# Designing a minibinder against a Streptomycetaceae immunity protein

The target is a contact-dependent growth inhibition system immunity protein from Streptomycetaceae.

Target sequence: MKKTQERNRTIEELEGDSWPEPPTESTSLVKAIHRLRKRPIGELTAYELGRLIGQDVGLRWTLPLAVEILHDSAPSQSEGGFYDDDLLSAVLTRRAETWADHPDLAREMREVLSLLADISPYIERDRAQFLKNSTE

Starting minibinder: MKGKDEGFDDELFEILRSRIEGYVKADDFDAFLRAATSAIREVLGRSDVVVTVAAWRYRDEIYVDINYSFEDAGRRVYGRIRFSIDLRRR

A model of the two together, with the target as the first chain:
């Protein structure tokens, strides 16, 4: 990823797509996604990335950032460190089309999964979905 | 604190847990789905929400996975609620 220049930009800028303001009665989830599209992608936390990814928003830029976080933190998980299962779940549950578009990221996620220990029953379910969606 | 938006869907989580636990323990899938659907539609104020549910046993717990979606301004919006039920507590 060409990281430095893009990290100062928002998803709205990178997509070239300015969404209309959400109606006042929109759910907090919808309002949050609109706000997150206007923040520089380098400022997004793992939690915020997971929220965007769960909605298939800006995957071209959000997915590589999430995979980087998940890969960098995987060794510490096996030593008992915190691991962001919500971000992991958001990534693992992407559709097959996403992985067809990002085969290098799918390969990296298989490596990430091989590094993890004692994953929860929720993550085991998401792993199975990912493996099914990212093969062939 | 992890810097997360802690208030996101907290109300929905608590309502769902209270309304569906009995049906999940009783293996009453139809009641589980209906109660989850009703609760989500009520909390979100939307009648158009589509809900799917799953529950499975692992060790001494039942793992619950509730997914919902609705259309907003031409986009599909997705949500997920997950929790477990401890079978050792009666």
């Amino acid at each position: 990823m060409k990281k430095t220049q893009e990290r100062n930009r928002t998803i709205e800028e990178l997509e070239g797509d300015s969404w209309p303001e959400p109606p006042t009665e929109s759910t907090s989830l919808v309002k949050a996604i609109h706000r997150l599209r206007k923040r520089p992608i380098g400022e997004l936390t793992a939690y915020e990335l997971g929220r965007l990814i769960g909605q298939d928003v800006g995957l071209r830029w959000t997915l590589p950032l999430a995979v980087e976080i998940l890969h960098d933190s995987a060794p510490s998980q096996s030593e008992g460190g915190f691991y962001d299962d919500d971000l992991l779940s958001a990534v693992l549950t992407r559709r097959a089309e996403t992985w067809a578009d990002h085969p290098d990221l799918a390969r990296e996620m298989r490596e990430v999964l091989s590094l993890l220990a004692d994953i929860s029953p929720y993550i085991e379910r998401d792993r199975a979905q990912f493996l099914k969606n990212s093969t062939e | 604190m992890k810097g997360k938006d802690e208030g996101f869907d907290d109300e929905l989580f608590e309502i769902l847990r209270s309304r569906i636990e009995g049906y999940v323990k009783a293996d009453d899938f139809d009641a589980f789905l209906r109660a989850a659907t009703s609760a989500i539609r009520e909390v979100l104020g939307r009648s158009d929400v589509v809900v799917t549910v799953a529950a499975w046993r692992y060790r001494d717990e039942i793992y619950v996975d509730i997914n919902y979606s609705f259309e907003d301004a031409g986009r599909r919006v997705y949500g997920r609620i997950r929790f477990s039920i401890d079978l050792r507590r009666r």

Every structure and ranking here comes from computational prediction, and no affinity has been measured.

## The binder's sheet and first helix

Problem 1. Binder Tyr58 rests on target Pro121, and Val64 makes a backbone hydrogen bond to target Tyr122. How do Tyr58Gln and Val64Ala compare with the reference, the best design so far?

Solution. The pair ranks lower and is dropped. Both contacts survive, so the cause is unclear; the smaller side chains may pack less well.

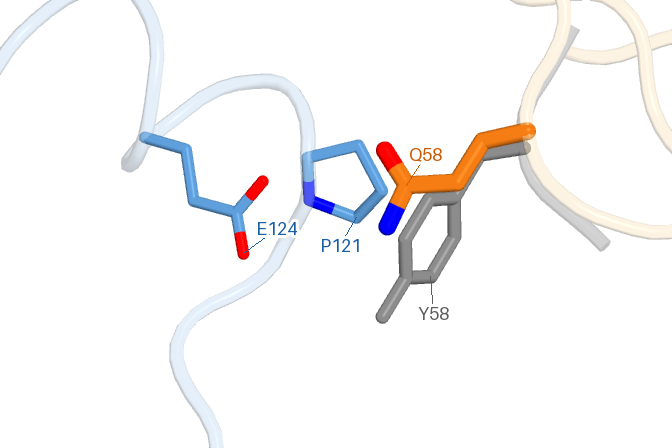
Tyr58Gln near target Pro121 and Glu124, with the old side chain gray, the new one orange and target residues blue. Each close-up shows one of several predicted models, with close polar atoms joined by dashes; the text goes by what most predictions agree on, which may be fewer bonds.

Problem 2. Leu12 and Lys25, in the binder's first helix, make no lasting target contact. What follows from Leu12Glu and Lys25Leu?

Solution. Predicted binding is improved, and this becomes the reference. Neither new residue engages the target, but the pose shifts: binder Glu6 forms a salt bridge with target Arg51, and binder Tyr58 meets target Phe82. The benefit is probably indirect.

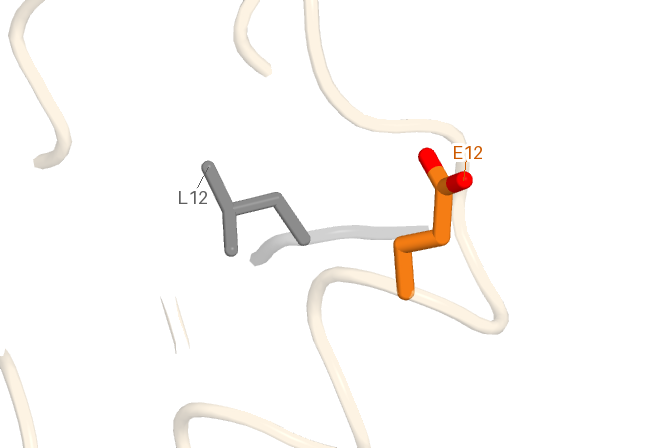
Leu12Glu, with no target residue close enough to draw.

Problem 3. Binder Tyr63 lies against target Pro121 and Tyr122, and Phe70 against target Val30. What do Tyr63Phe and Phe70Tyr do?

Solution. Predicted binding is essentially unchanged, and the reference stays. Phe63 keeps the same partners, suggesting that the ring suffices. Tyr70 hydrogen-bonds to target Thr27, perhaps offsetting binder Glu6's lost salt bridge.

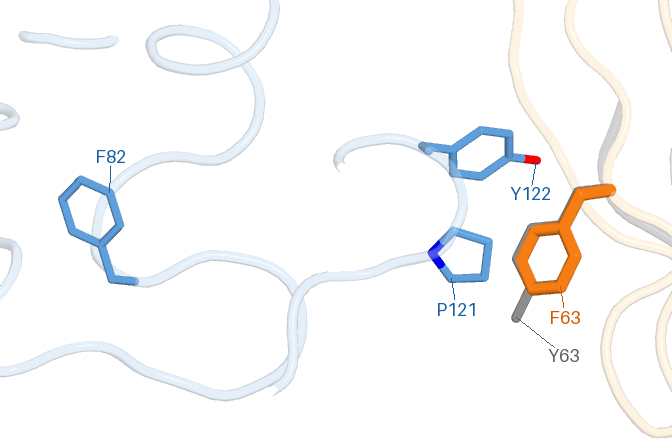
Tyr63Phe beside target Phe82, Pro121 and Tyr122.

Problem 4. Binder Asp65 forms a salt bridge with target Arg125, and Phe83 a backbone hydrogen bond with target Tyr122. How do Asp65Trp and Phe83Trp fare?

Solution. The design ranks far lower and is discarded. Its placement is too uncertain for contacts to be read. Lost charge pairing or added bulk could be responsible.

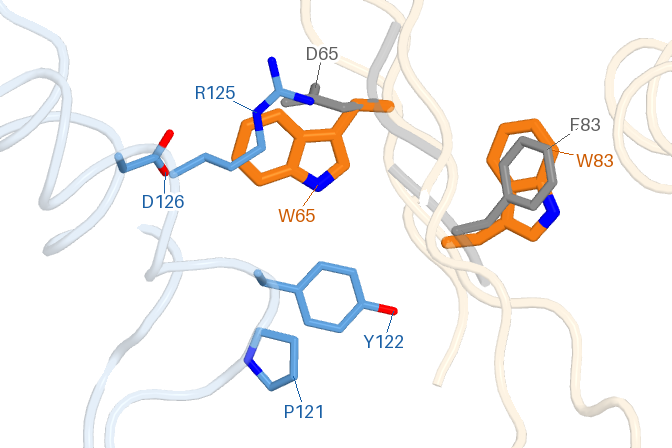
Asp65Trp and Phe83Trp with target Pro121, Tyr122, Arg125 and Asp126.

## Around target Leu29

Problem 5. Gly7, in the binder's N-terminal loop, grazes target Ser28 and Leu29, while strand residue Val77 sits on target Leu29 and Val30. What comes of Gly7His and Val77Ala?

Solution. This design ranks higher and becomes the reference. His7 lies against target Thr27 and Leu29 and hydrogen-bonds to Thr27, whereas Ala77 only brushes the target. Binder Asp5 gains contact with target Leu29 and Ala32, and binder Glu6 a backbone hydrogen bond with Leu29. The loop seems better seated, though neither substitution can be credited alone.

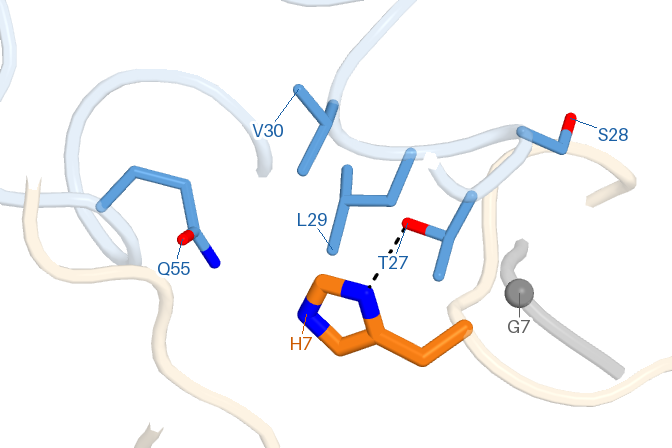
Gly7His among target Thr27, Ser28, Leu29, Val30 and Gln55.

Problem 6. Binder Asp5 touches target Leu29, Ala32 and Tyr47, with a backbone hydrogen bond to Tyr47. Glu6 bonds to the target's Leu29 backbone and Arg51 side chain. What happens with Asp5Gly and Glu6Tyr?

Solution. Predicted binding is sharply reduced, so neither is kept. Gly5 loses steady contact. Tyr6 lies against target Leu29 and Arg51 without the former bonds, suggesting that its packing cannot replace the loop's anchors.

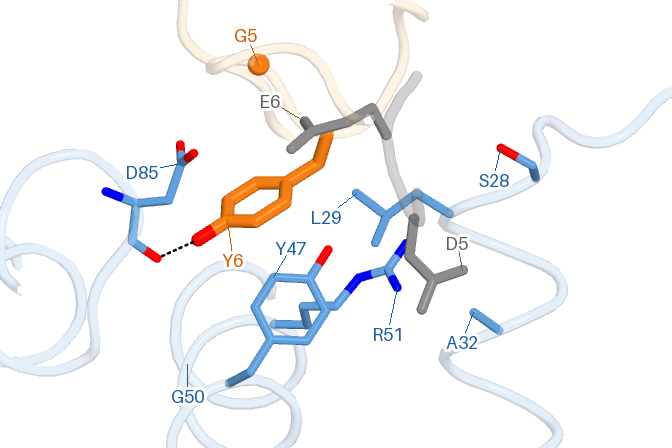
Glu6Tyr and Asp5Gly near target Leu29, Ala32, Tyr47 and Arg51.

## The strands facing target Tyr122

Problem 7. Binder Phe70 skims target Thr27. Binder Arg82 hydrogen-bonds to target Ser89, leans on Tyr122 and forms a salt bridge with Asp126. Where do Phe70Leu and Arg82Phe rank?

Solution. They rank far lower, leaving the reference in place. Leu70 has no steady partner, and the new phenylalanine retains only target Tyr122. A ring cannot supply arginine's charge or hydrogen bonds, a likely cost, although the N-terminal loop also loses contacts.

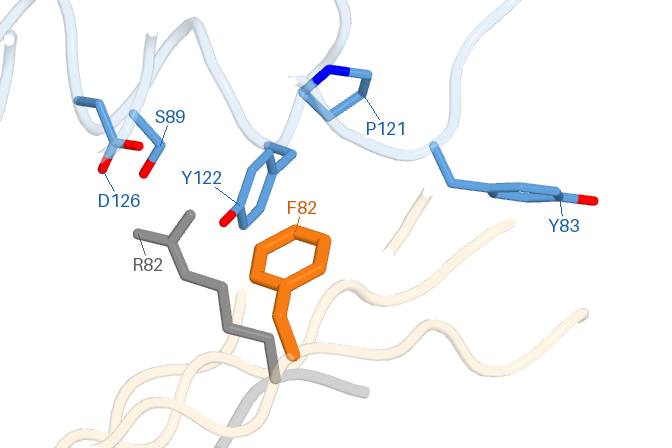
Arg82Phe with target Tyr83, Ser89, Pro121, Tyr122 and Asp126.

Problem 8. Binder Glu6 bonds to target Leu29 and Arg51, and Trp56 covers target Pro121, Tyr122 and Arg125. What is the effect of Glu6Leu and Trp56Phe?

Solution. Predicted binding is reduced, and the pair is set aside. Phe56 keeps the tryptophan's partners, but Leu6 merely grazes target Leu29. The lost Glu6 bonds are the more visible explanation, though the smaller ring may contribute.

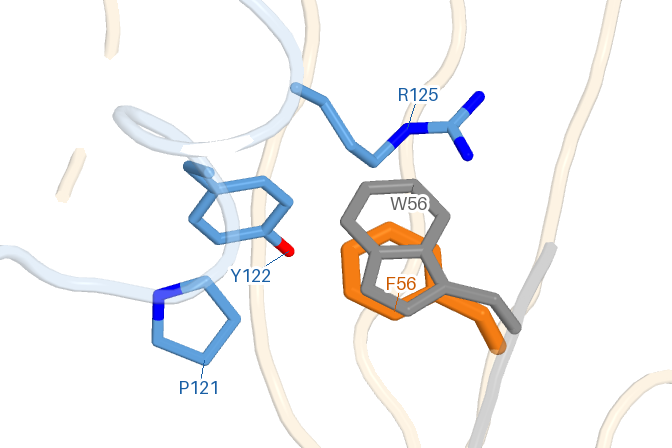
Trp56Phe against target Pro121, Tyr122 and Arg125.

Problem 9. Leu44, in the binder's second helix, lightly touches target Thr27, and Arg82 engages target Ser89, Tyr122 and Asp126. What do Leu44Asn and Arg82Tyr bring?

Solution. The result ranks far lower and is not kept. Asn44 stays marginal, and Tyr82 contacts only target Tyr122 despite its hydroxyl. Echoing step 7, this suggests that the site favors arginine's charged tip, though neither step isolates it.

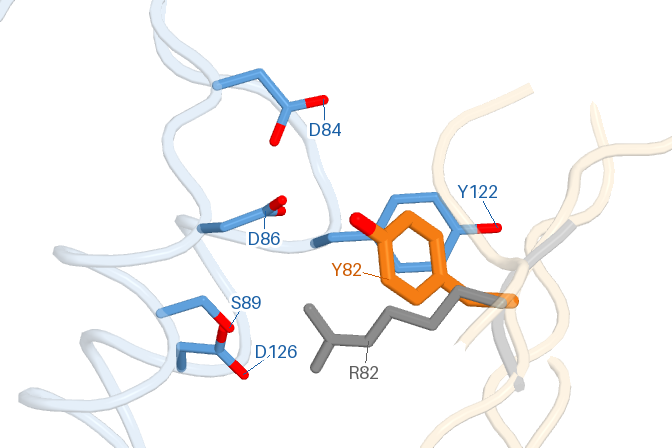
Arg82Tyr near target Asp84, Asp86, Ser89, Tyr122 and Asp126.

Problem 10. Binder Asp65 pairs with target Arg125 but sits near the like-charged Asp126. Binder Tyr78 rests on target Gln55 and makes a backbone hydrogen bond to it. How do Asp65Tyr and Tyr78His compare?

Solution. Predicted binding is reduced, and the reference holds. Tyr65 touches target Tyr122, Arg125 and Asp126, hydrogen-bonding to the last, while His78 keeps only the backbone bond. These gains apparently fail to repay the lost salt bridge, Gln55 packing and N-terminal loop contacts.

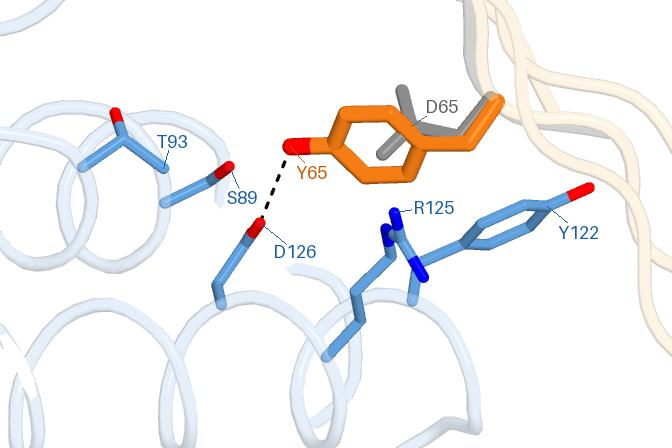
Asp65Tyr with target Ser89, Thr93, Tyr122, Arg125 and Asp126.

## The binder's N-terminal loop and its strand partners

Problem 11. Binder Gly3 grazes target Tyr47, and Asp5 nestles against target Leu29, Ala32 and Tyr47. What results from Gly3Ser and Asp5Val?

Solution. This step ranks lower and is dropped. Neither new residue holds a target contact, and binder Glu6 loses its backbone bond. Although Asp5's partners are largely nonpolar, hydrophobicity alone seems insufficient here.

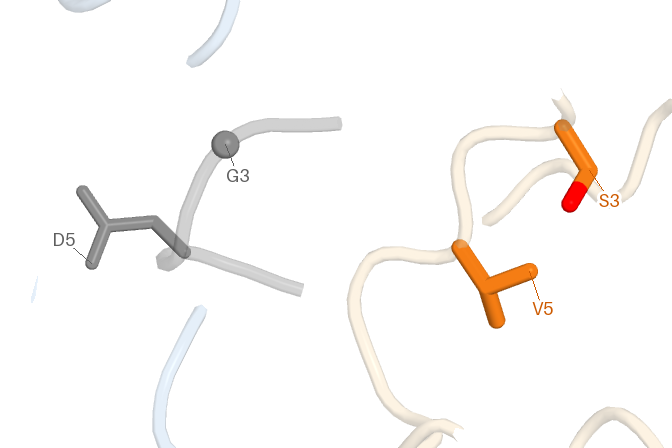
Asp5Val and Gly3Ser, with the old binder laid onto the new pose and no target residue close enough to draw.

Problem 12. Binder Asp5 bonds to target Tyr47, and Glu6 to target Leu29 and Arg51. How does the loop respond to Asp5Tyr and Glu6Ser?

Solution. Predicted binding is reduced; neither substitution is retained. Tyr5 finds no steady partner, and Ser6, short and uncharged, only brushes target Leu29. A new salt bridge from binder Lys4 to target Asp86 apparently cannot compensate.

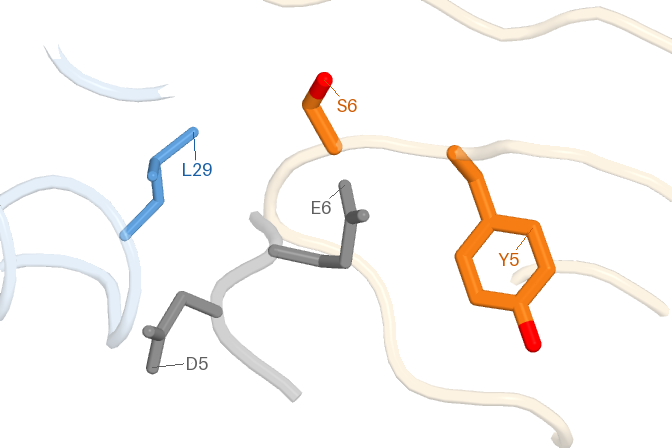
Asp5Tyr and Glu6Ser near target Leu29, with the old binder laid onto the new pose.

Problem 13. Binder Asp5 contacts target Leu29, Ala32 and Tyr47, and Val64's backbone bonds to target Tyr122. What about Asp5Trp with Val64Tyr?

Solution. The reference stays, because this variant ranks lower. Tyr64 preserves the backbone bond, but Trp5 disengages and binder Glu6 loses its bonds to target Leu29 and Arg51. Disturbance of the loop is the likelier cause.

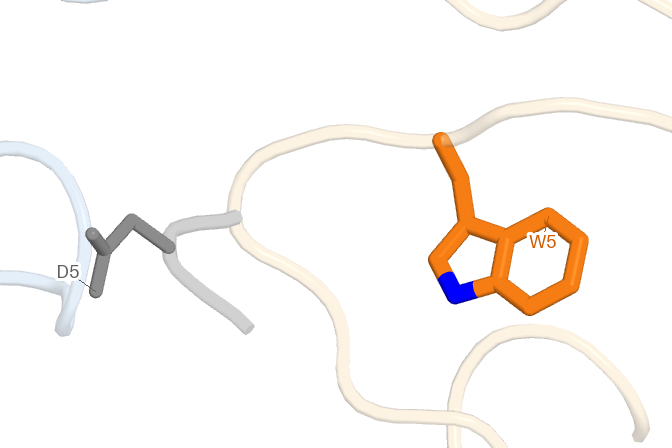
Asp5Trp, with the old binder laid onto the new pose and no target residue within drawing range.

Problem 14. Binder Asp5 and Phe83 make backbone hydrogen bonds to target Tyr47 and Tyr122, respectively. What do Asp5Ser and Phe83Tyr change?

Solution. Predicted binding is reduced, so both are dropped. Tyr83 keeps its bond, but Ser5 loses steady contact, and binder Glu6 and His7 lose their hydrogen bonds to target Leu29 and Thr27. Being small and polar does not seem enough at position 5.

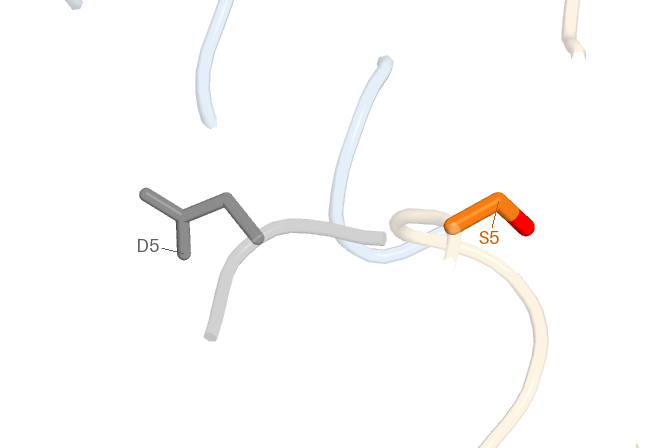
Asp5Ser, with the old binder laid onto the new pose and no target residue near enough to show.

Problem 15. Binder Gly3 skims target Tyr47, which Asp5 touches along with Leu29 and Ala32. Where do Gly3Ser and Asp5Phe land?

Solution. They rank lower and are discarded. Ser3 still skims target Tyr47, but Phe5 holds no contact, and binder Glu6's backbone bond disappears. Aspartate may support a loop shape that its replacements do not.

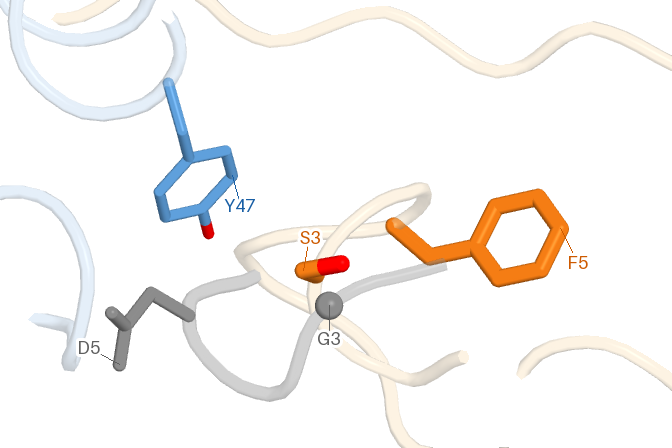
Asp5Phe and Gly3Ser near target Tyr47, with the old binder laid onto the new pose.

Problem 16. Binder Lys4 lightly touches target Ser28 and Tyr47, and Tyr63 lies on target Pro121 and Tyr122. What follows from Lys4Phe and Tyr63Phe?

Solution. The ranking is about level, and the reference is retained. Phe63 again keeps its partners. Phe4 settles against target Gly50, Arg51, Gly54, Asp86, Ser89 and Ala90, but binder Asp5 and Glu6 lose their contacts with target Leu29. The loop may be trading one foothold for another.

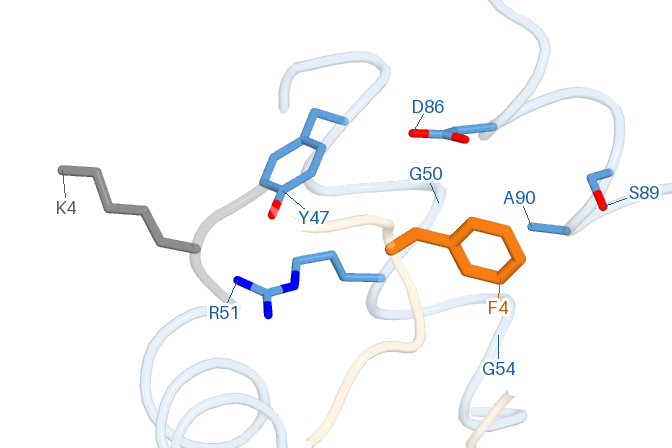
Lys4Phe among target Tyr47, Gly50, Arg51, Gly54, Asp86, Ser89 and Ala90, with the old binder laid onto the new pose.

Problem 17. Binder Glu6 and Asp65 form salt bridges with target Arg51 and Arg125, respectively. How do Glu6Arg and Asp65Gly fare?

Solution. Predicted binding is greatly reduced, and the pair is dropped. The pose shifts, Arg6 only grazes target Leu29, and Gly65 has no steady contact. Losing both salt bridges probably matters, and a positive charge near target Arg51 may add repulsion.

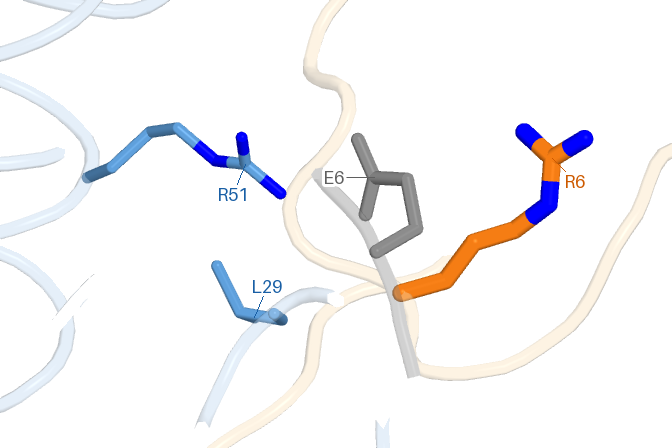
Glu6Arg near target Leu29 and Arg51.

## What the target wants from a binder

The best design comes from step 5 and carries Gly7His, Leu12Glu, Lys25Leu and Val77Ala. It ranks far higher than the start, with a confidently predicted interface.

Final sequence: MKGKDEHFDDEEFEILRSRIEGYVLADDFDAFLRAATSAIREVLGRSDVVVTVAAWRYRDEIYVDINYSFEDAGRRAYGRIRFSIDLRRR

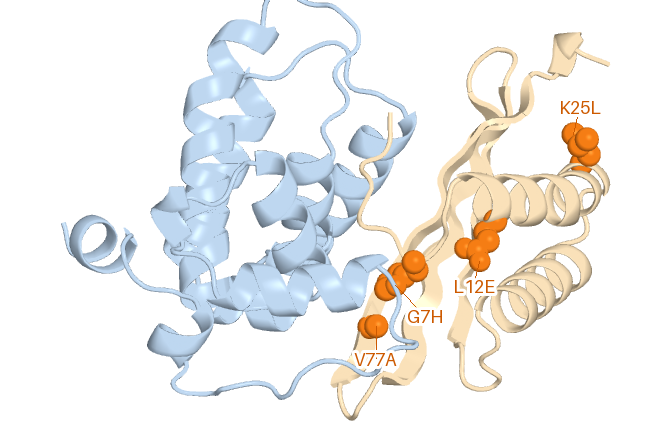
The final complex, with the target pale blue, the binder pale orange and side chains that differ from the start as orange spheres.

Because substitutions came in pairs, preferences at single positions are inferences. In the binder's N-terminal loop, the predictions favor Asp5 against target Leu29, Ala32 and Tyr47, an acidic Glu6 facing target Arg51, and His7 at target Thr27, accompanied by Ala77.

On the sheet, they favor aromatic side chains at binder positions 56, 58 and 63 over target Pro121, with tyrosine or phenylalanine serving at 63. Binder Asp65 complements target Arg125, and binder Arg82 reaches target Ser89 and Asp126. Backbone hydrogen bonds from binder positions 64 and 83 to target Tyr122, and from 78 to target Gln55, further secure the modelled interface.

The predictions argue against replacing Asp5 or giving up the charges at binder positions 6, 65 and 82, even for a ring that makes new contacts.